The surface this binder covers is a largely hydrophobic patch formed by two helical stretches of a putative glycosyltransferase from Shewanella, with loops and positively charged side chains around its rim. The binder is a helical miniprotein of 63 residues.

Target: MDTSKVAIVIPAFNEAQTIQSVITELQDTVSGIDIIVVDDGSSDDTAANAGAMGITLVSQGTNRGYSEAINRGFSVAAASGQYEYVVTVDADGQHDPQSVFQVIQAAFDGDMDIVIGQRNKPARISEMVFALYFRLKFGIKDPLCGLRLYRLSMFTQYGKFETFDSIGSELMTWALVKGKRYSTVDVNIRGRLDNPRFGSGIKVNLRILKSLWSTISFIRGSKM

Starting binder: SLLARFRSLSPEDRSYVVASFVAFLRYAKRKAAGASDEEIEEEIEEILSSAAEEDFDFEEALQ

Predicted structure:
């Protein structure tokens, strides 16, 4: 397993309290791993805290959202010419670094194009509708998990991480549709997930349903 | 299994899952007929908001 071929991309927005421990745990768990932190226009000390850790720091300048931050991290990784794989990891400390190691190991062991993390705890009830579709269509039980590994040439071939609001699932969906080699890894989530059912979550739930429709339309338009 | 997962939810959570599925089917039907998101968003929000009601009418919601 040659971890020098792997970059971890961490999109960060106002994560000053967690970003250093996230970076430290990853560096300790995966020796010599290269980390690209994309600061998505934070207003706190996120950028300064990450920049002190011997990683590549990229600034978006303003908050442009998760998918644009991931796209920027992929572009930086691709421009180096050094990496075969990118792993996406959240800045909030919920992803267990041993799960990150297991995702990387699964990619090398199977020569995979994509490795999909699968959470043990669903984040929102409405994600179950999205997840049901992916379970039936592809056998994927957690299509919205933020911990995934991608062969970098897929990003180069497809051209962008996300072109419609897919809640970060588009490049994975494209890979599944094209019959890329994939596996799944059960991942540990540290901390408690909130589960708002009514009132406060209606706009988020509507976004998830719109995203599912757009995703289904994307799959049908691809004519696999 | 997905059925076992569904059966383990509270009655309120099960109602919300059903309402979310019904809302998706309504959204899909309207989009296939050429409706814009603006035309159907209030309908969908109404379905999701009514999920806590004891008399949720999923057949009417599919109209």
């Amino acid at each position: 397993m040659d971890t020098s071929k792997v970059a971890i991309v961490i999109p960060a927005f106002n994560e000053a309290q967690t970003i250093q421990s996230v970076i430290t745990e990853l560096q300790d768990t995966v020796s010599g791993i290269d980390i690209i932190v994309v600061d998505d226009g934070s207003s706190d000390d996120t950028a300064a805290n990450a920049g002190a850790m011997g990683i590549t720091l990229v600034s978006q300048g303003t908050n442009r959202g998760y998918s644009e931050a991931i796209n920027r991290g992929f572009s930086v990784a691709a421009a180096s010419g050094q990496y075969e794989y990118v792993v996406t990891v959240d800045a909030d400390g919920q992803h267990d670094p041993q799960s990150v190691f297991q995702v990387i190991q699964a990619a090398f062991d199977g020569d995979m194009d994509i490795v999909i993390g699968q959470r043990n705890k669903p984040a929102r009830i409405s994600e179950m509708v999205f997840a049901l579709y992916f379970r039936l269509k592809f056998g994927i039980k957690d299509p919205l998990c933020g911990l995934r590994l991608y062969r970098l040439s897929m990003f180069t071939q497809y051209g962008k991480f996300e072109t419609f609001d897919s809640i970060g699932s588009e490049l994975m969906t494209w890979a599944l549709v094209k019959g890329k080699r994939y596996s799944t890894v059960d991942v540990n989530i540290r901390g408690r997930l909130d589960n708002p059912r009514f009132g406060s979550g209606i706009k988020v739930n509507l976004r998830i349903l719109k995203s599912l429709w757009s995703t289904i339309s994307f799959i049908r338009g691809s004519k696999m | 299994s997905l059925l076992a997962r569904f059966r383990s939810l509270s009655p309120e959570d099960r109602s919300y899952v059903v309402a979310s599925f019904v809302a998706f089917l309504r959204y899909a039907k309207r989009k296939a007929a050429g409706a814009s998101d603006e035309e159907i968003e209030e309908e969908i929000e109404e379905i999701l908001s009514s999920a806590a009601e004891e008399d949720f009418d999923f057949e009417e919601a599919l109209q």

The binder's first helix and the loop after it lie by target M128, L132 and R135. Its second helix runs from target I125 to W213, and its third passes target F198, I202, L206 and K210. All structures and binding changes here are computed predictions, not experimental observations.

The first mutant combines F24S, Y27L and A52S. Binder F24 sits among target V129, L209, L212, W213 and I216, binder Y27 rests against target K210 and W213, and binder A52 meets target F198. Engineered into the starting design, these swaps loosen predicted binding, and no reliable pose emerges. Losing two aromatic rings from a greasy surface is a plausible cause, though the swaps cannot be judged separately.

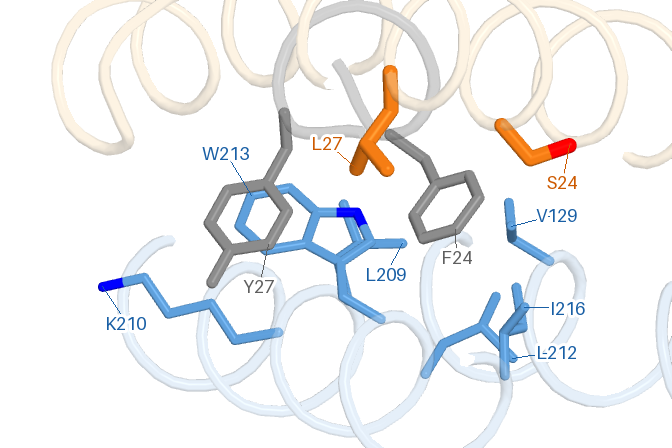
F24S and Y27L near target V129, L209, K210, L212, W213 and I216, with old side chains gray, new ones orange and target residues blue. Throughout, dashed lines are the polar contacts of just the one model drawn; the text counts only contacts that most of the models share.

Next come S15E in the second helix and E53D in the third, where neither original residue keeps a steady hold on the target. The pair boosts predicted affinity, and this mutant becomes the working design. The new residues make no lasting contact either, so the contacts do not explain the gain.

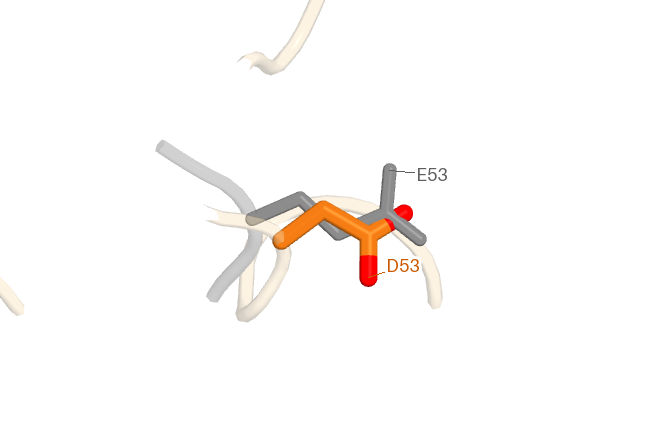
E53D, with no target residue near enough to draw.

Y27M replaces just the tyrosine that lies against target K210 and W213. When it is introduced, the modelled complex is far weaker and has no dependable pose. A flat ring can lie along both a tryptophan and the carbon stem of a lysine, which flexible methionine probably does poorly.

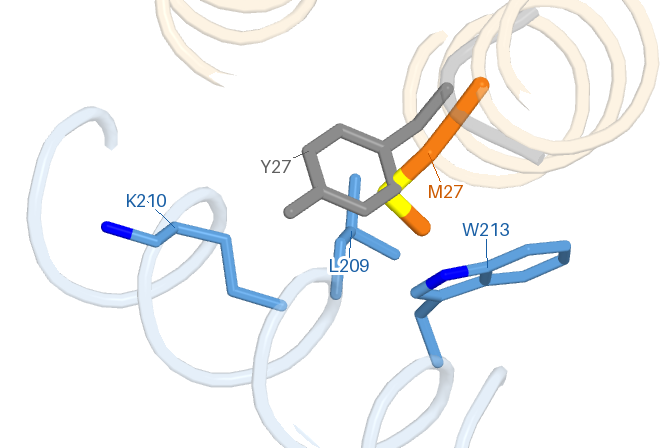
Y27M beside target L209, K210 and W213.

Y16F and V17L change neighbours in the second helix. Binder Y16 leans on target I125 and hydrogen bonds to target N205, while binder V17 grazes target I125 and M128. In the working design, these swaps are predicted to loosen binding sharply, leaving the binder's placement uncertain. Phenylalanine lacks the hydroxyl for that hydrogen bond, but the bulkier leucine may also contribute.

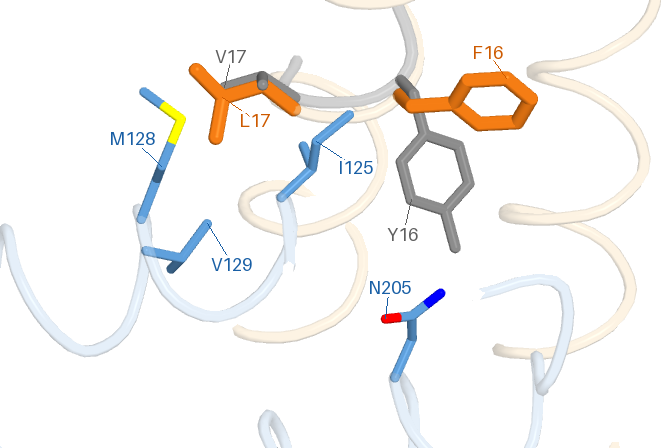
Y16F and V17L, laid onto the earlier design's pose, with target I125, M128, V129 and N205.

R5D reverses a charge in the first helix, where binder R5 sits near the likewise positive target R135. The swap compromises computed affinity. D5 does form a salt bridge with R135, but the distant one between binder E41 and target K210 disappears. A local improvement in charge pairing can apparently be offset elsewhere.

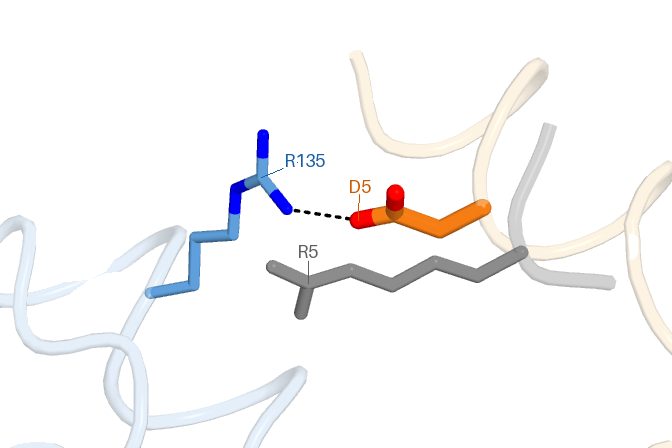
R5D next to target R135.

Y16M and L48M act on either side of target N205: binder Y16 hydrogen bonds to it and touches target I125, while binder L48 nestles against it and target I202. With both introduced, the predicted complex is weaker. M16 keeps I125 but loses the hydrogen bond, and M48 only brushes N205. Either loss could account for the decline.

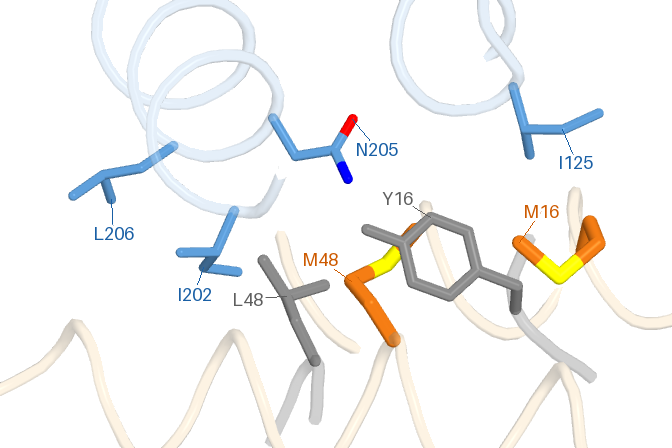
Y16M and L48M with target I125, I202, N205 and L206.

Another mutant joins Y16F and V17L with F24A, altering the binder's contacts at target I125, M128 and N205 and its ring in the hollow around target L209. Built into the working design, the trio greatly loosens modelled binding, and no trustworthy pose is found. Alanine would leave the hollow mostly empty, but the other two swaps were already damaging without it.

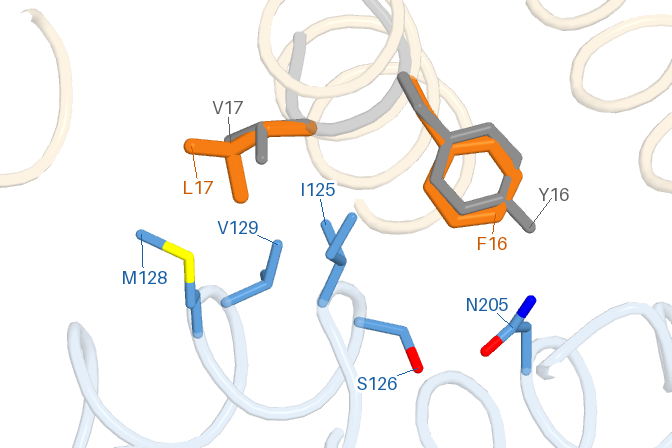
Y16F and V17L, laid onto the earlier design's pose, with target I125, S126, M128, V129 and N205.

L9F, D13W and Y16E fall close together. Binder L9, in the loop, touches target M128, while binder D13 and Y16 both meet target I125 and Y16 bonds to target N205. The combination severely compromises predicted affinity, with no settled pose. Tryptophan may crowd the site, and glutamate puts a charge against hydrophobic I125, but no single swap can be blamed.

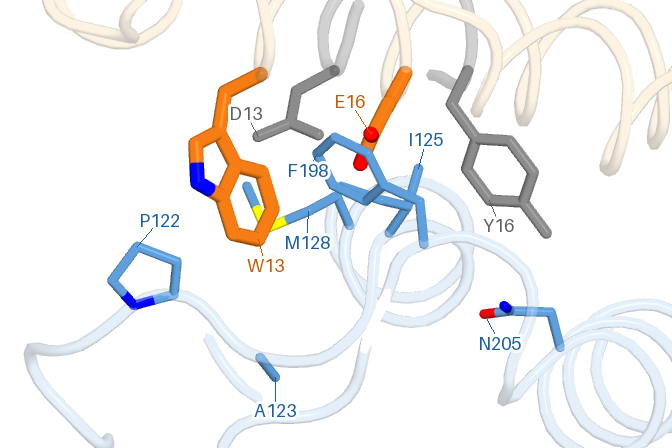
Y16E and D13W among target P122, A123, I125, M128, F198 and N205.

L2Q and Y27V lie far apart, with binder L2 against target R135 and binder Y27 against target K210 and W213. When they are introduced, the computed complex is much weaker and its arrangement unclear. Short, branched valine is unlikely to cover what the tyrosine did, although the polar glutamine may share responsibility.

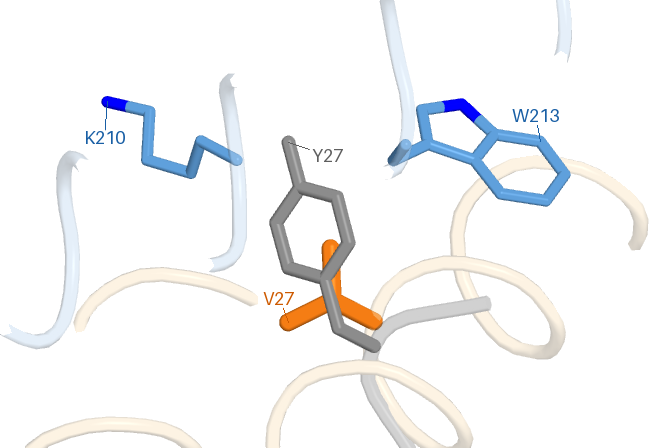
Y27V, laid onto the earlier design's pose, with target K210 and W213.

Y27R and A32V change that same tyrosine and a binder alanine that only skims target W213. Engineered into the working design, they markedly loosen predicted binding, again without a reliable pose. Arginine would bring positive charge close to target K210, but the simpler inference from all the swaps at position 27 is that the ring matters.

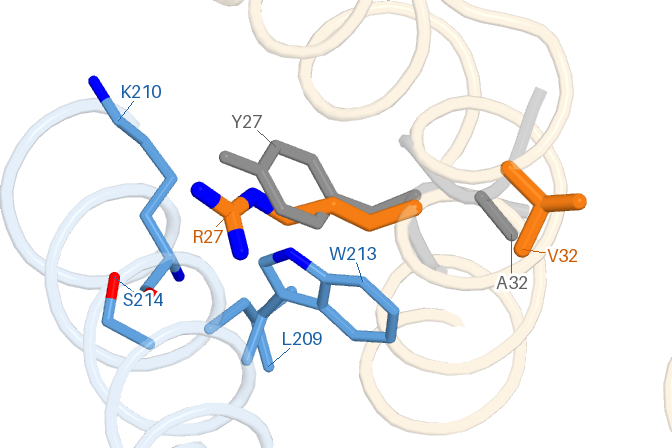
Y27R and A32V, laid onto the earlier design's pose, with target L209, K210, W213 and S214.

A28G removes a methyl group in the second helix that presses on target W213. The swap boosts modelled affinity and is carried forward. G28 hardly reaches W213, yet the binder's other end rearranges: R5 now touches target M128 and hydrogen bonds to the backbone of target A123, and L9 gains target I125, while L2 leaves target R135. Glycine usually costs helix stability, but here the extra room may let the binder settle better.

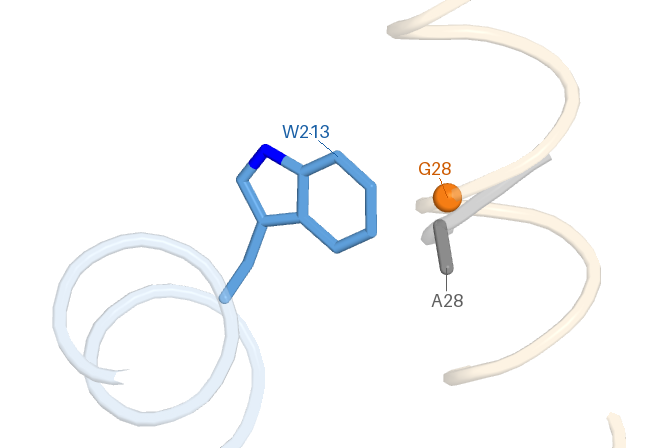
A28G beside target W213.

R5D is now paired with A32L. In the working design, binder R5 contacts target P122, M128 and the A123 backbone, while binder A32 has no steady partner. When both swaps are introduced, the predicted complex is tighter, and both are kept. L32 reaches target W213, while D5 only brushes M128. Binder V17 also gains M128, and binder A52 gains target R197. Covering more of the tryptophan is an appealing explanation, since R5D alone was unfavorable, but that was before A28G, so the credit remains uncertain.

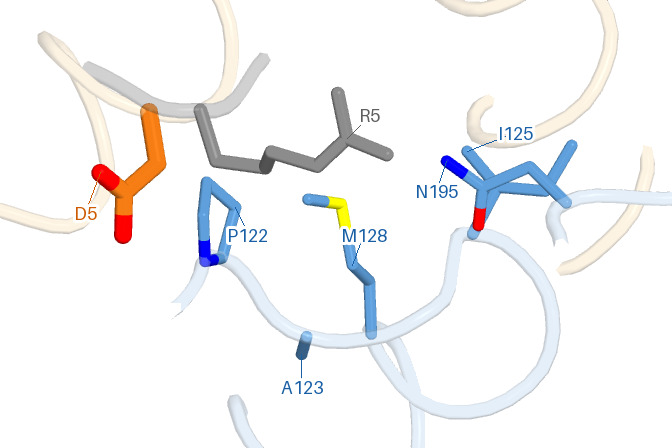
R5D with target P122, A123, I125, M128 and N195.

L48Y enlarges the third-helix residue that lies on target I202 and N205. Placed in the working design, it loosens computed binding. Y48 retains both partners, but contacts shift around it. Binder Y16, Y27 and I44 pick up target F198, L206 and L209 respectively, and I44 leaves L206. Also lost are the hydrogen bond from binder S20 to target N205 and the salt bridge from binder E41 to target K210. The ring may nudge the helices out of their preferred position.

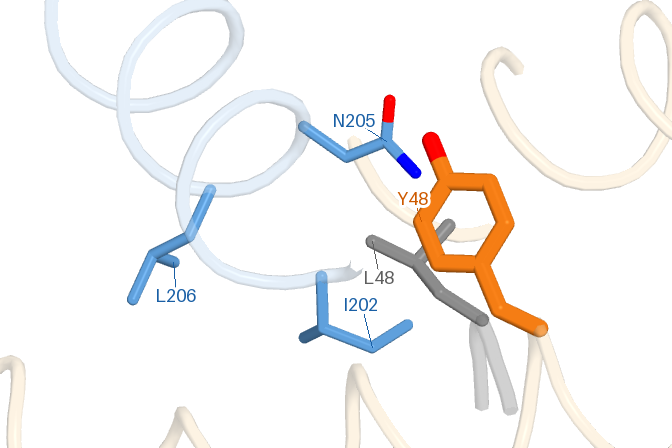
L48Y against target I202, N205 and L206.

L2W, D13E and E41W touch all three helices. Binder L2 lies on target L132 and R135, while binder D13 and E41 form salt bridges with target R197 and K210 and rest on target I125 and L206. The swaps leave predicted affinity about the same and are not adopted. W2 adds packing and a backbone hydrogen bond at target M128, and W41 lies on L206 and K210. Both salt bridges vanish, however, along with one between binder E45 and target K203. Added packing and lost charge pairs may roughly cancel.

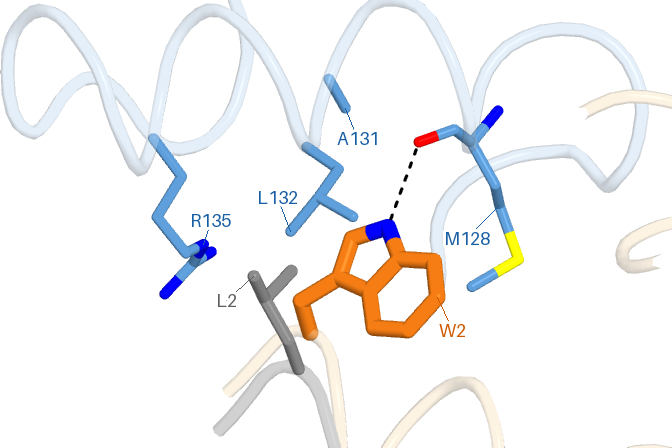
L2W with target M128, A131, L132 and R135.

The next mutant carries L9F, S36D and D37E. Binder L9 rests on target I125 and M128, binder S36 is a loop residue with no steady partner, and binder D37 pairs with target K210. With these introduced, the modelled complex is tighter, and the mutant becomes the working design. F9 and E37 keep the same partners, D36 finds none, and binder D5 gains a hydrogen bond to the target A123 backbone. A broader hydrophobic face at 9 or a longer reach at 37 could help, but neither is tested alone.

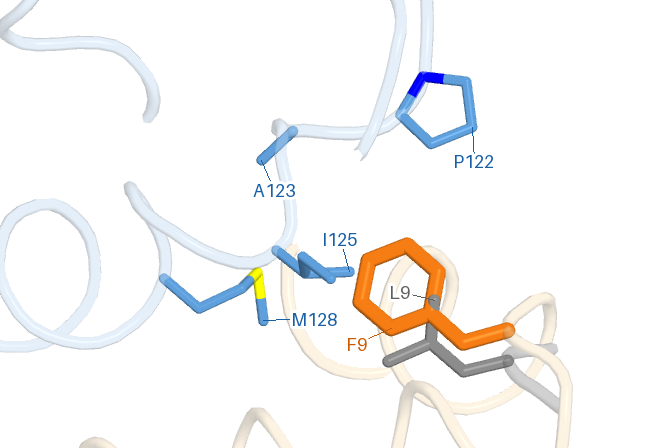
L9F near target P122, A123, I125 and M128.

Y16Q replaces the tyrosine that now lies against target I125, R197 and N205 and hydrogen bonds to the last. Engineered into the working design, it loosens predicted binding. Q16 merely grazes I125, binder D13 loses its salt bridge to R197, and binder A52 leaves target R197 and F198. Given the earlier swaps here, the site probably wants ring and hydroxyl together.

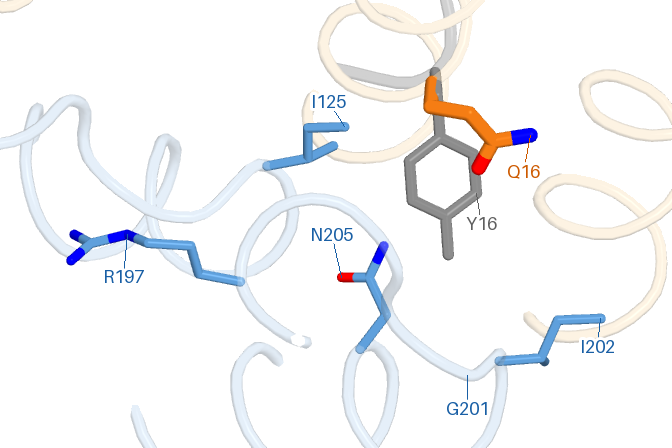
Y16Q with target I125, R197, G201, I202 and N205.

D5L and G28L put leucine at two separate sites. Binder D5 touches target P122, hydrogen bonds to the target A123 backbone and forms a salt bridge with target K141, while binder G28 sits just off target W213. The pair badly compromises computed affinity, and no credible pose remains. Leucine cannot make the aspartate's polar bonds, and it likely crowds W213 where even alanine was less favorable than glycine.

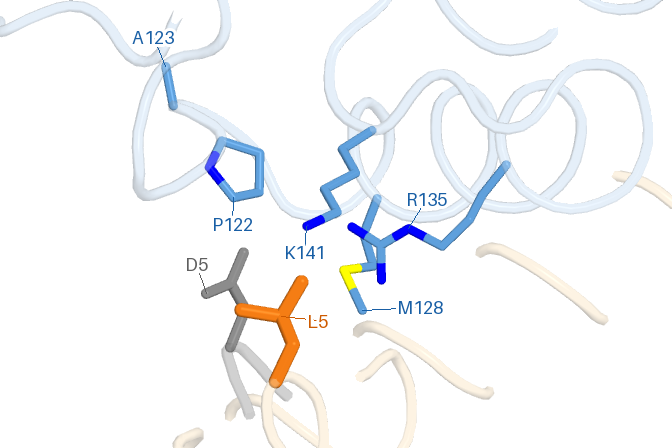
D5L with target P122, A123, M128, R135 and K141.

K29A removes a binder lysine with no regular target contact, and E37D shortens the acid paired with target K210. When they are introduced, the predicted complex is far weaker. A29 makes no steady contact and D37 keeps the salt bridge, yet binder D13, Y16 and A52 all lose target R197. The local contacts do not explain this distant change.

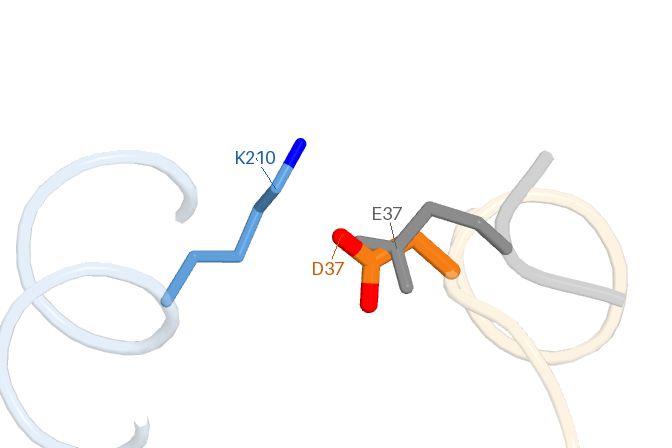
E37D beside target K210.

The best design is therefore the working design, carrying R5D, L9F, S15E, A28G, A32L, S36D, D37E and E53D. It is predicted to bind far better than the start, with a confidently modelled interface.

Final binder: SLLADFRSFSPEDREYVVASFVAFLRYGKRKLAGADEEEIEEEIEEILSSAADEDFDFEEALQ

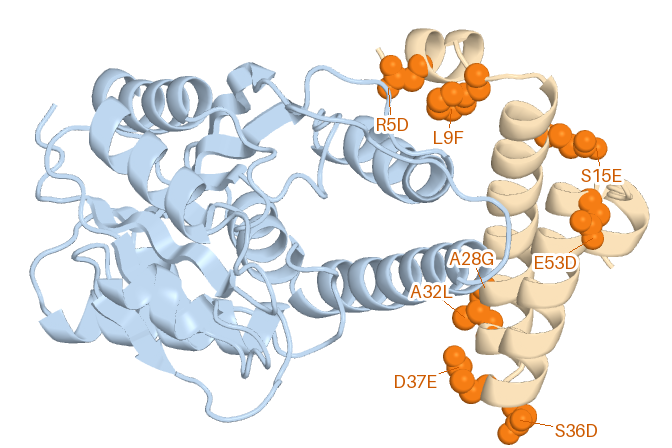
The final complex, with the target pale blue, the binder pale orange and side chains that differ from the start as orange spheres.

The predictions favor a binder built around the aromatic residues of its second helix. Y16 lies on target I125 and bonds to target N205, and Y27 covers target K210 and W213; single swaps support tyrosine at both. F24 fills the hydrophobic hollow, though it was only changed alongside other residues. Near W213, the predictions prefer glycine at binder position 28 and accommodate leucine at 32. Leucine suits binder position 48, and phenylalanine fits at 9, against target I125 and M128.

Around the rim, the favored design sets acids against the target's positive charges: binder D5 with K141, D13 with R197, E37 and E41 with K210, and E45 with K203. The models argue against removing the central rings, adding bulk at 28 or 48, and accepting a new local contact at the cost of polar bonds elsewhere.